The target is GDP-mannose 4,6-dehydratase from Chloroflexota bacterium; this sequence may be one domain of it.

Target sequence: MTEKFLVTGGAGFTGSHLCEKLVHNGHHVVAIDDLSTGRLENIQHLRPLPNFQFVRETITNLQVLDHLTSEADIVVHR

The binder is an antibody Fv. H: marks its heavy chain and L: its light chain, each numbered sequentially, and residues without a prefix belong to the target.

Starting binder: VH: DVQLQESGPSLVKPSQTLSLTCSVTGDSVTSFMWSWIRKFPGNRLEYMGYVSFLGLTDYNPSLKSRISITRDTSKNQYYLDLNSVTTEDTATYYCANDDKGYWGQGTLVTVSA VL: DIVLTQSPATLSVTPGNSVSLSCRASQSINKYLHWYQQKSHESPRLLIKYASTLESGIPSRFRGRGRGTRFRLSINSVETEDFGMYFCQQADEQLRTFGGGTKLEIK

Folding the sequences together gives this model.
């Protein structure tokens, strides 16, 4: 079954691996990361895919985070 | 089979808001990315913006102060609002999931006094 | 912003001859370029994704190639149904952009 995931820290090492697995299993994934420690190159190959989206934003932006959380089926914090 | 259909007025007066609806069947507007794209007289295409599977939007910078794309997941529809139109906004408007090759038939909108 | 420049603007060809259309990107977009065809009074039709992957149902006379900043769409032995507009689209950024198009017309 296709699920919609929000992965915080999704441009980090473990977060990007999770994003890759979820995308390849057919899920829809939004990775949110402010790139303070995450690296864009970790997810660059996913960004062109129709079931992946990257949001460059801090998780302290509660307006954005609350919106994304309300829309996601599953939230994974990394 | 995925089908998209645009609906809305074919004539809009300058300074008014152009509002269009895309009705989607065969797929959910909560999956992938759903866009509005327009073709001007002269056969140039412009990508206007999208709404994505978590409801995120992004817009062509040339339109950013005037454009809004929204959706209604219960109706499986998404919408275009383009404010303060001029005759230069006369175009054929398409809703699309263009990465998947799904396009509506297009609707010509003329902006004229 | 990624700018796509298509050339030539118009290409006149006799059916049966082969053509090549150019799309140049202002910065590297790897292979993340798509090609569309749009005939008069029709919606755009996706031909090729990711520079070279032919979409299902598209005739094999269409071929795409390129990577980085230079891309080409080739049509081997043009048929009468091939006349119309051709657009490249970058998919390297989530907010897509289109090239200005090439009109393929009968000579």
């Amino acid at each position: 079954m296709t699920e919609k995931f929000l992965v915080t820290g999704g441009a980090g090492f473990t977060g990007s691996h999770l994003c890759e697995k979820l995308v390849h299993n057919g899920h829809h994934v939004v990775a949110i990361d402010d790139l303070s420690t995450g690296r864009l190159e970790n997810i660059q190959h996913l960004r062109p895919l129709p079931n992946f989206q990257f949001v460059r934003e801090t998780i302290t932006n509660l307006q954005v985070l609350d919106h994304l959380t309300s829309e996601a089926d599953i939230v994974v914090h990394r | 089979d995925v089908q998209l259909q645009e609906s809305g007025p074919s004539l809009v007066k300058p300074s008014q808001t152009l509002s269009l609806t895309c009705s989607v069947t065969g797929d959910s507007v909560t999956s992938f990315m759903w866009s509005w794209i327009r073709k001007f007289p002269g056969n140039r295409l412009e990508y206007m913006g999208y709404v994505s599977f978590l409801g995120l939007t992004d817009y062509n910078p040339s339109l950013k102060s005037r454009i809004s794309i929204t959706r209604d997941t219960s109706k499986n529809q998404y919408y275009l609002d383009l404010n303060s139109v001029t005759t230069e906004d006369t175009a054929t408007y398409y809703c699309a999931n263009d990465d998947k090759g799904y396009w509506g038939q297009g609707t010509l909108v003329t902006v004229s006094a | 912003d990624i700018v796509l420049t298509q050339s030539p603007a118009t290409l006149s060809v006799t059916p049966g001859n082969s053509v090549s259309l150019s799309c140049r990107a202002s910065q590297s977009i790897n292979k993340y370029l798509h090609w569309y065809q749009q005939k008069s009074h029709e919606s755009p039709r996706l031909l090729i994704k990711y520079a070279s992957t032919l979409e299902s149902g598209i005739p094999s006379r269409f071929r795409g190639r390129g990577r980085g900043t230079r891309f080409r769409l080739s049509i081997n032995s043009v048929e009468t149904e091939d006349f119309g507009m051709y657009f490249c689209q970058q998919a390297d950024e989530q907010l897509r952009t289109f090239g200005g198009g090439t009109k393929l017309e009968i000579k």

All the structures and binding effects described here come from computer predictions; none has been measured.

## Design 1: H:Ser52Asp/H:Leu56Gln

This design changes two CDR-H2 residues of the starting binder, and the predicted effect is strongly negative. In the baseline, H:Ser52 hydrogen-bonds to Gln53, while H:Leu56 packs against Gln53 and Leu68. The variant is not placed with confidence, so its new contacts are unknown. One likely factor is the polar glutamine replacing a greasy leucine beside Leu68, but the pair can't be separated. The starting binder remains the baseline.

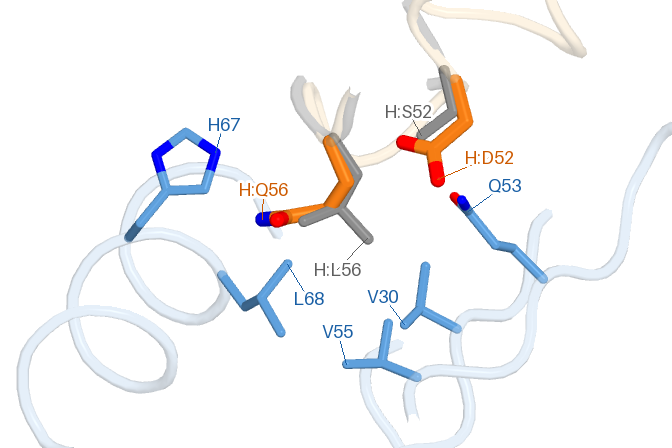
H:Ser52Asp/H:Leu56Gln laid onto the earlier design's pose, near Val30, Gln53, Val55, His67 and Leu68, with old side chains gray, new ones orange and target residues blue. These views use one predicted model apiece and draw its polar contacts as dashes; the text goes by what most predictions agree on, which may be fewer bonds.

## Design 2: H:Phe32Val

With this CDR-H1 mutation, the modelled interaction gets much weaker. H:Phe32 packs on His28, Pro50 and Asn51, and its backbone hydrogen-bonds to His28. The model offers no reliable position for the valine. Valine is smaller and has no aromatic ring, so it probably covers this patch less well. The baseline is unchanged.

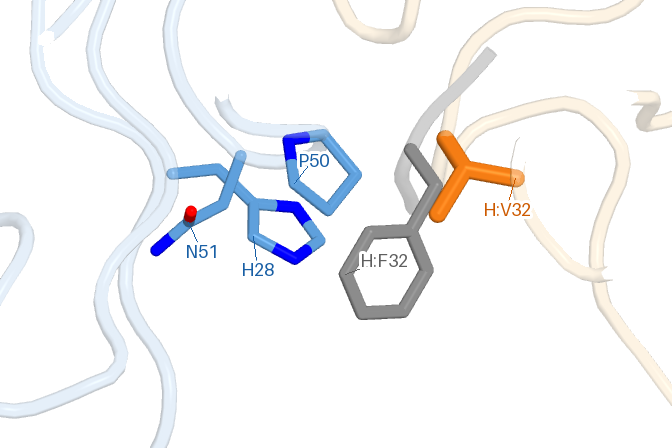
H:Phe32Val beside target residues His28, Pro50 and Asn51.

## Design 3: H:Phe53Gln

The predicted effect of this single CDR-H2 mutation is negative, and large. H:Phe53 has one of the broadest contact sets in the starting binder, packing on His28, Val29, Val30, Asn51, Phe52 and Gln53. The glutamine variant has no dependable pose to compare. A polar side chain in place of a large aromatic one likely gives up much of that packing. The mutation is not carried forward.

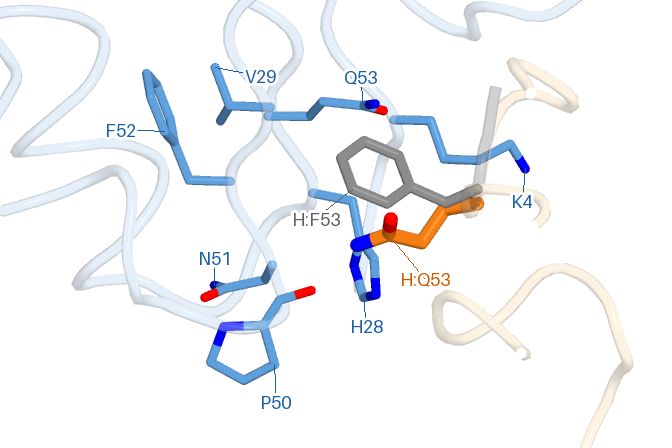
H:Phe53Gln laid onto the earlier design's pose, with Lys4, His28, Val29, Pro50, Asn51, Phe52 and Gln53 drawn.

## Design 4: H:Tyr50His/H:Phe53Ile

Here two CDR-H2 residues change together, and the modelled interaction becomes far weaker. H:Tyr50 hydrogen-bonds to Gln53 in the baseline, and H:Phe53 makes the wide packing set described above. Neither replacement is placed confidently. Isoleucine is hydrophobic but lacks the flat ring of phenylalanine, which may matter on so broad a surface. The histidine could also contribute, and nothing here separates the two. The starting binder stays the baseline.

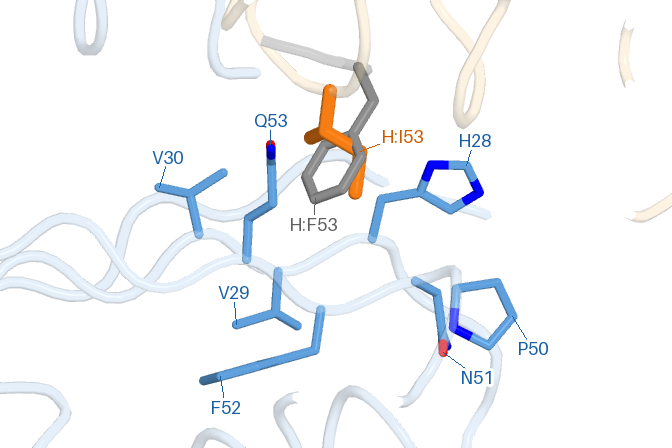
H:Phe53Ile near His28, Val29, Val30, Pro50, Asn51, Phe52 and Gln53.

## Design 5: L:Gln94Lys

This mutation in CDR-L3 has a strongly positive predicted effect. In the starting binder, the L:Gln94 side chain packs on Gln53 and hydrogen-bonds to the backbone of Phe54. In the new model, the lysine side chain hydrogen-bonds instead to the backbone of Arg47, Leu49 and Phe52. A long, charged side chain seems well suited to a spot lined with polar backbone groups. L:Gln94Lys is carried forward, and this design becomes the baseline.

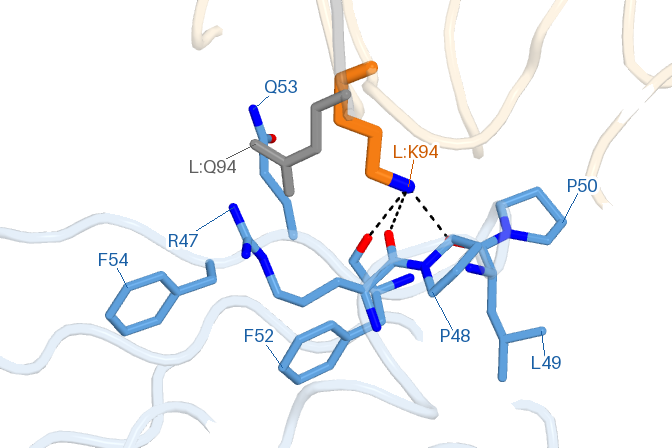
L:Gln94Lys with Arg47, Pro48, Leu49, Pro50, Phe52, Gln53 and Phe54 of the target.

## Design 6: H:Phe53Thr/L:Tyr32Leu

One mutation falls in CDR-H2 and the other in CDR-L1; together they make the modelled interaction much weaker. In the baseline, H:Phe53 packs on His28, Val29, Val30, Asn51 and Phe52, while L:Tyr32 packs on Pro48. The variant's pose is too uncertain to read contacts from. Both changes remove an aromatic ring, and threonine is also much smaller than phenylalanine, so lost packing is a plausible cause. Which mutation weighs more is unknown. The baseline holds.

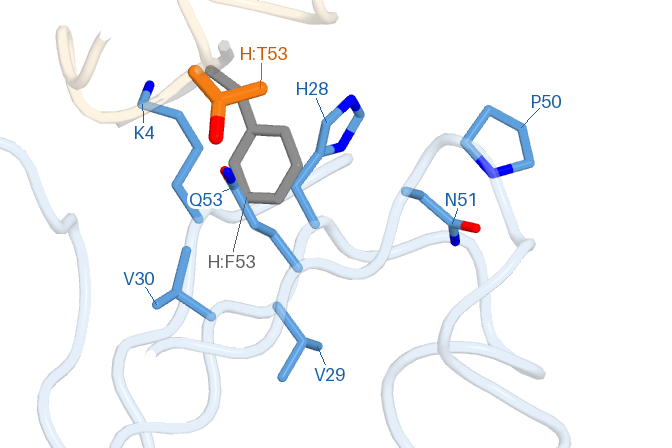
H:Phe53Thr laid onto the earlier design's pose, with Lys4, His28, Val29, Val30, Pro50, Asn51 and Gln53 drawn.

## Design 7: L:Ala91Glu

For this CDR-L3 mutation, the predicted effect is strongly negative. L:Ala91 makes only slight contact with Pro48 in the baseline. The glutamate packs on Leu40 and forms a salt bridge with Arg47, an attraction between opposite charges. The binder also sits differently on the target, however, so these gains come with a changed interface. The listed contacts alone don't explain the size of the drop. The alanine is kept.

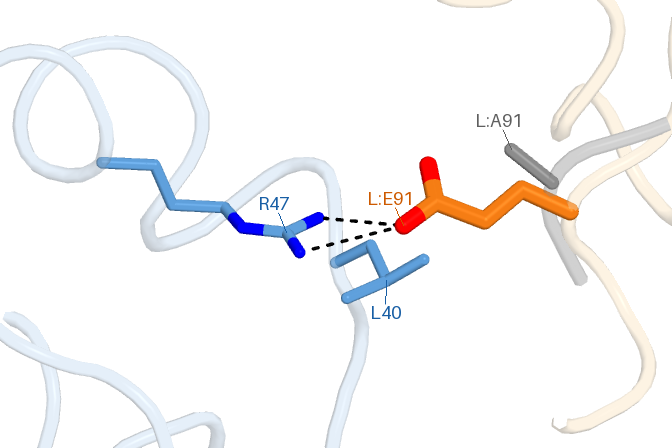
L:Ala91Glu and target residues Leu40 and Arg47, with the old binder laid onto the new pose.

## Design 8: H:Phe32Thr/L:Lys94Phe

This pair touches CDR-H1 and CDR-L3, and the modelled interaction gets far weaker. H:Phe32 packs on His28, Pro50 and Asn51 in the baseline, with a backbone hydrogen bond to His28. The L:Lys94 side chain hydrogen-bonds to the backbone of Arg47, Leu49 and Phe52. No trustworthy pose shows what replaces these contacts. Phenylalanine cannot make side-chain hydrogen bonds like lysine's, which may account for part of the loss; the threonine's share is unresolved. Neither mutation is kept.

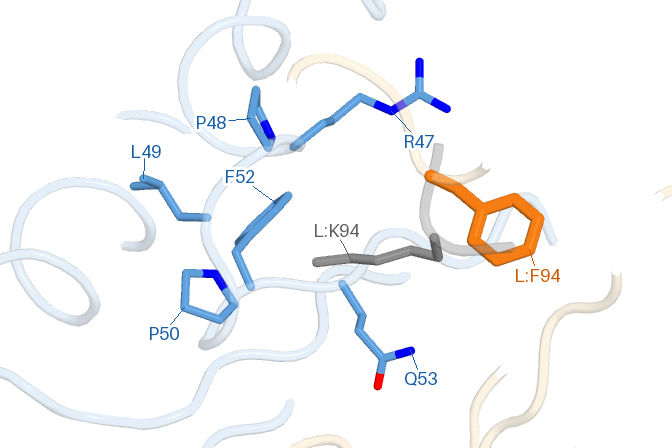
L:Lys94Phe near Arg47, Pro48, Leu49, Pro50, Phe52 and Gln53.

## Design 9: H:Leu56Arg

Tested alone in CDR-H2, this mutation has a large negative predicted effect. H:Leu56 packs on Val30, Gln53 and Leu68 in the baseline. The arginine's contacts can't be read, because the model is not confident of the pose. A charged side chain is probably a poor replacement for leucine beside hydrophobic Val30 and Leu68. The baseline keeps its leucine.

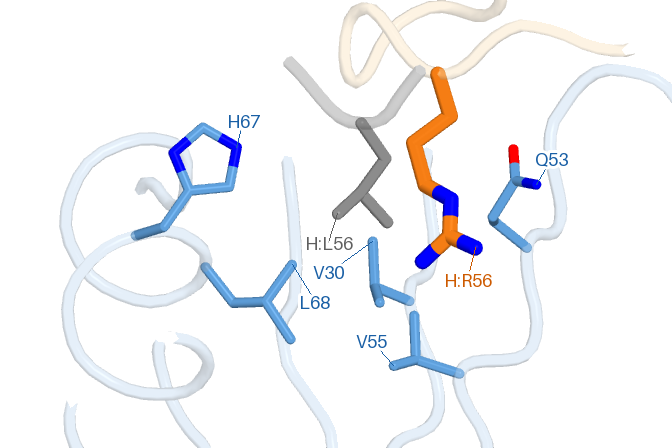
H:Leu56Arg with target residues Val30, Gln53, Val55, His67 and Leu68.

## Design 10: L:Lys94Met

This CDR-L3 mutation makes the modelled interaction much weaker. L:Lys94 loses its side-chain hydrogen bonds to the backbone of Arg47, Leu49 and Phe52, and the methionine packs on Gln53 instead. H:Ser31, over on the heavy chain, also loses its packing on His28. Methionine is long but uncharged, which suggests that length without lysine's polar end is not enough here. L:Lys94 stays in the baseline.

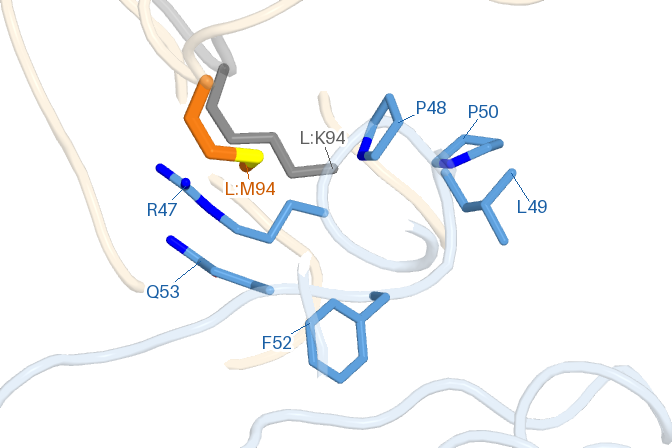
L:Lys94Met beside Arg47, Pro48, Leu49, Pro50, Phe52 and Gln53.

## Design 11: H:Leu54Phe

At this CDR-H2 position, the mutation has a clearly positive predicted effect. H:Leu54 packs on Lys4, Val30, Leu68, Glu71 and Ala72, and its backbone hydrogen-bonds to His67. The phenylalanine keeps all of these and adds packing on Phe5 and Leu6. The backbone of H:Phe53 also gains a hydrogen bond to Lys4, although H:Arg71 now lies near that lysine, bringing like charges close. The larger aromatic side chain probably fills this mostly hydrophobic site better. H:Leu54Phe joins L:Gln94Lys in the new baseline.

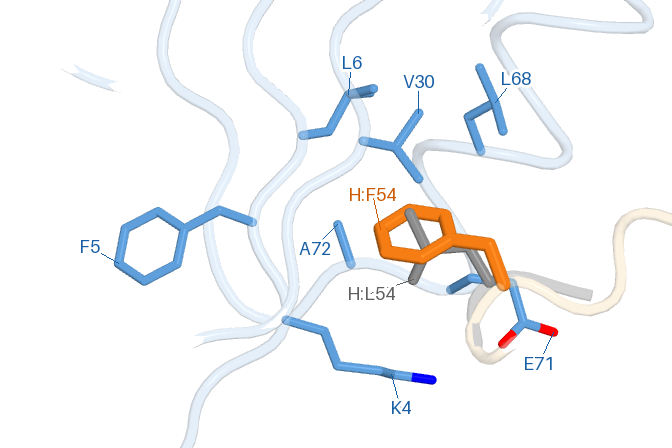
H:Leu54Phe among Lys4, Phe5, Leu6, Val30, Leu68, Glu71 and Ala72.

## Design 12: H:Ser31His

This CDR-H1 mutation leaves the modelled interaction about as strong as before. H:Ser31 packs on His28, and so does the histidine. The one added contact is elsewhere, where H:Phe53 packs on Gln53. With the local contact essentially preserved, a nearly neutral result is unsurprising. The baseline keeps H:Ser31.

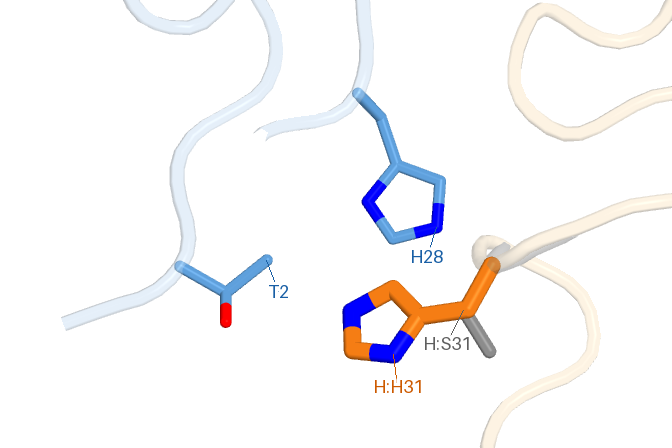
H:Ser31His near target residues Thr2 and His28.

## Design 13: H:Phe32Met/H:Gly55Pro

These mutations, in CDR-H1 and CDR-H2, have a strongly negative predicted effect together. H:Met32 still packs on Pro50 and Asn51, but its packing on His28 and its backbone hydrogen bond there are gone. H:Gly55 only grazes His67, whereas the proline packs on Glu71. Nearby, H:Ser31 loses His28, H:Phe54 loses Leu6, and a backbone hydrogen bond to Lys4 passes from H:Phe53 to H:Phe54. Proline's rigidity may disturb the loop, but the two effects can't be divided. Neither mutation is carried on.

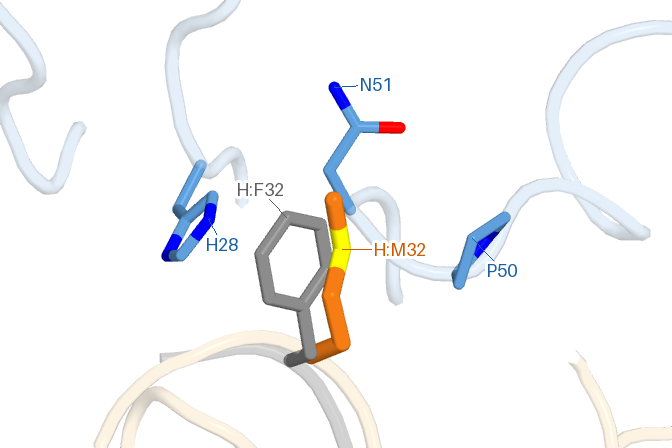
H:Phe32Met with His28, Pro50 and Asn51 of the target.

## Design 14: H:Ser31His/H:Phe32His

Two neighbouring CDR-H1 residues become histidine, and the predicted effect is clearly positive. H:Ser31 packs only on His28 in the baseline; H:His31 packs on Thr2, Lys4 and His28. H:His32 keeps the backbone hydrogen bond to His28 but drops the packing on His28, Pro50 and Asn51. The backbone of H:Thr30 gains a hydrogen bond to Lys4. Wider contact by H:His31 may offset the packing lost next door. H:Ser31His alone was roughly neutral, but H:Phe32His was never tested alone, so the gain belongs to the pair. Both join the baseline.

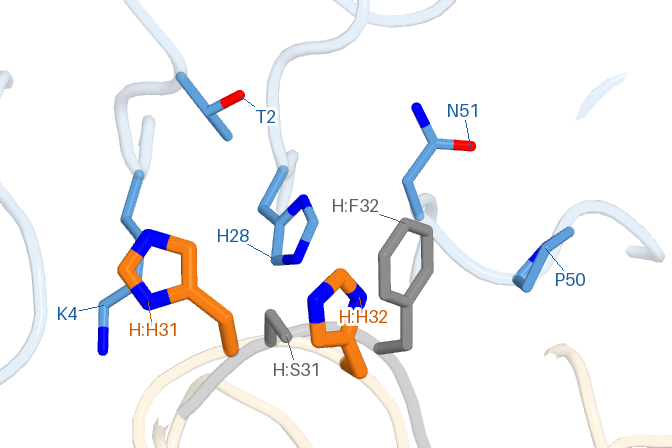
H:Ser31His/H:Phe32His near Thr2, Lys4, His28, Pro50 and Asn51.

## Design 15: H:Thr30Val/H:Tyr50Glu

One CDR-H1 and one CDR-H2 residue change here, and the modelled interaction gets much weaker. H:Val30 loses the backbone hydrogen bond to Lys4 and retains only faint contact with it. H:Glu50 has no steady contact with the target, where H:Tyr50 hydrogen-bonds to Gln53. H:His31 also loses Lys4 and His28, and the H:His32 backbone loses its bond to His28. The combined loss of contacts fits the drop, without showing which mutation drives it. The baseline stands.

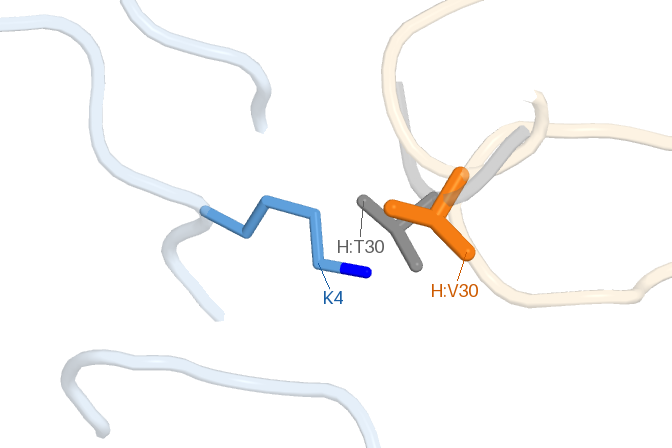
H:Thr30Val and target residue Lys4.

## Design 16: H:Phe53Met/H:Phe54His

This double mutation in CDR-H2 has a strongly negative predicted effect. H:Met53 keeps the backbone hydrogen bond to Lys4 and packing on His28 and Asn51, but loses Val29 and Phe52. H:His54 keeps its backbone bond to His67, yet packs only on His28, Val29 and Val30, giving up Lys4, Phe5, Leu6, Leu68, Glu71 and Ala72. Contacts from H:His31 to Lys4, the H:His32 backbone to His28, and H:Asp99 to Pro50 also disappear. Histidine is smaller and more polar than phenylalanine, a likely handicap at position 54. Both phenylalanines stay.

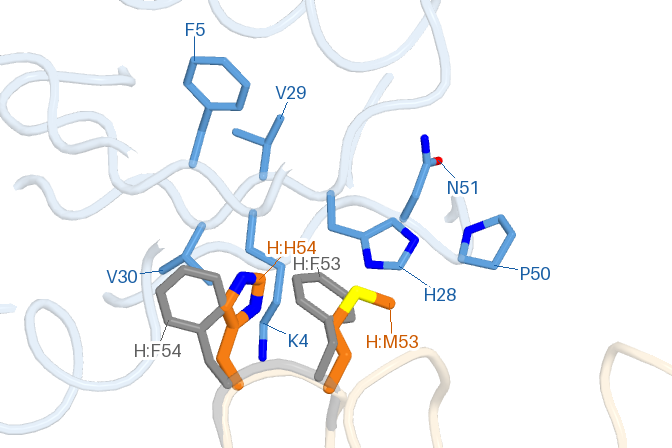
H:Phe53Met/H:Phe54His with Lys4, Phe5, His28, Val29, Val30, Pro50 and Asn51 drawn.

## Design 17: H:Phe54Met/H:Leu56Tyr

Together, these CDR-H2 mutations make the modelled interaction far weaker. H:Met54 keeps Lys4, Val30, Glu71, Ala72 and the backbone bond to His67, but loses packing on Phe5, Leu6 and Leu68. H:Tyr56 packs on Gln53 but no longer on Leu68. H:Met33 gains Pro50, while H:His31 loses Lys4; H:Arg71 also moves out of its close approach to that lysine. Reduced hydrophobic packing around Leu68 is a reasonable explanation, shared between both positions. Neither mutation is adopted.

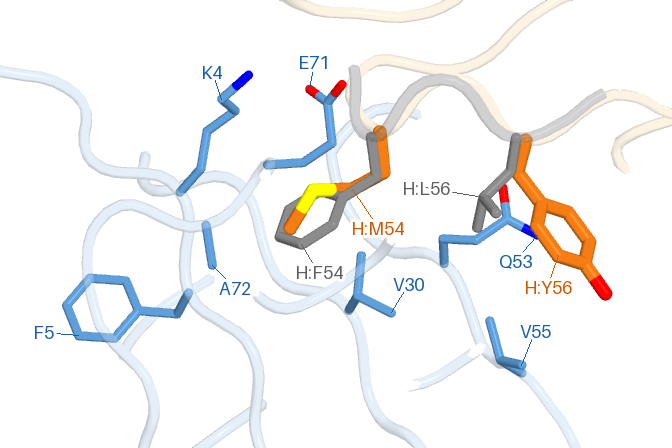
H:Phe54Met/H:Leu56Tyr near Lys4, Phe5, Val30, Gln53, Val55, Glu71 and Ala72.

The overall best is Design 14, which carries L:Gln94Lys, H:Leu54Phe, H:Ser31His and H:Phe32His. Its predicted interaction is far stronger than the starting binder's, and its modelled interface is confident.

Final binder: VH: DVQLQESGPSLVKPSQTLSLTCSVTGDSVTHHMWSWIRKFPGNRLEYMGYVSFFGLTDYNPSLKSRISITRDTSKNQYYLDLNSVTTEDTATYYCANDDKGYWGQGTLVTVSA VL: DIVLTQSPATLSVTPGNSVSLSCRASQSINKYLHWYQQKSHESPRLLIKYASTLESGIPSRFRGRGRGTRFRLSINSVETEDFGMYFCQQADEKLRTFGGGTKLEIK

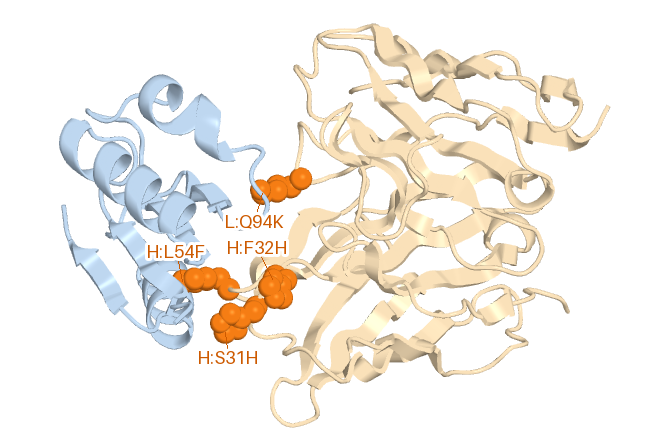
The whole final complex, with the target pale blue, the binder pale orange and the side chains that differ from the start shown as orange spheres.

## What this target wants from a binder

The predictions favor a CDR-H2 loop with large hydrophobic side chains at its center. Phenylalanine is the best residue tried at H:54, where it reaches Phe5, Leu6, Val30 and Leu68. H:53 also favors phenylalanine: glutamine alone scores poorly in the predictions, as do isoleucine, threonine and methionine in combinations. At H:56, leucine is favored beside Leu68. Arginine alone is unfavorable there, and pairs containing glutamine or tyrosine fare badly too.

On the light chain, L:94 favors lysine, whose side chain can hydrogen-bond to the target's backbone around Arg47, Leu49 and Phe52. Methionine loses those bonds, and glutamine is predicted to be much weaker. L:91 is best left as a small alanine, since glutamate shifts the pose despite its salt bridge with Arg47.

In CDR-H1, the histidine pair at H:31 and H:32 is favored as a unit. Valine alone at H:32 is unfavorable, as are pairs containing threonine or methionine, so an aromatic ring looks helpful there. Keeping H:Thr30, H:Tyr50, H:Ser52, H:Gly55 and L:Tyr32 is the cautious choice, though their replacements were tested only alongside other mutations.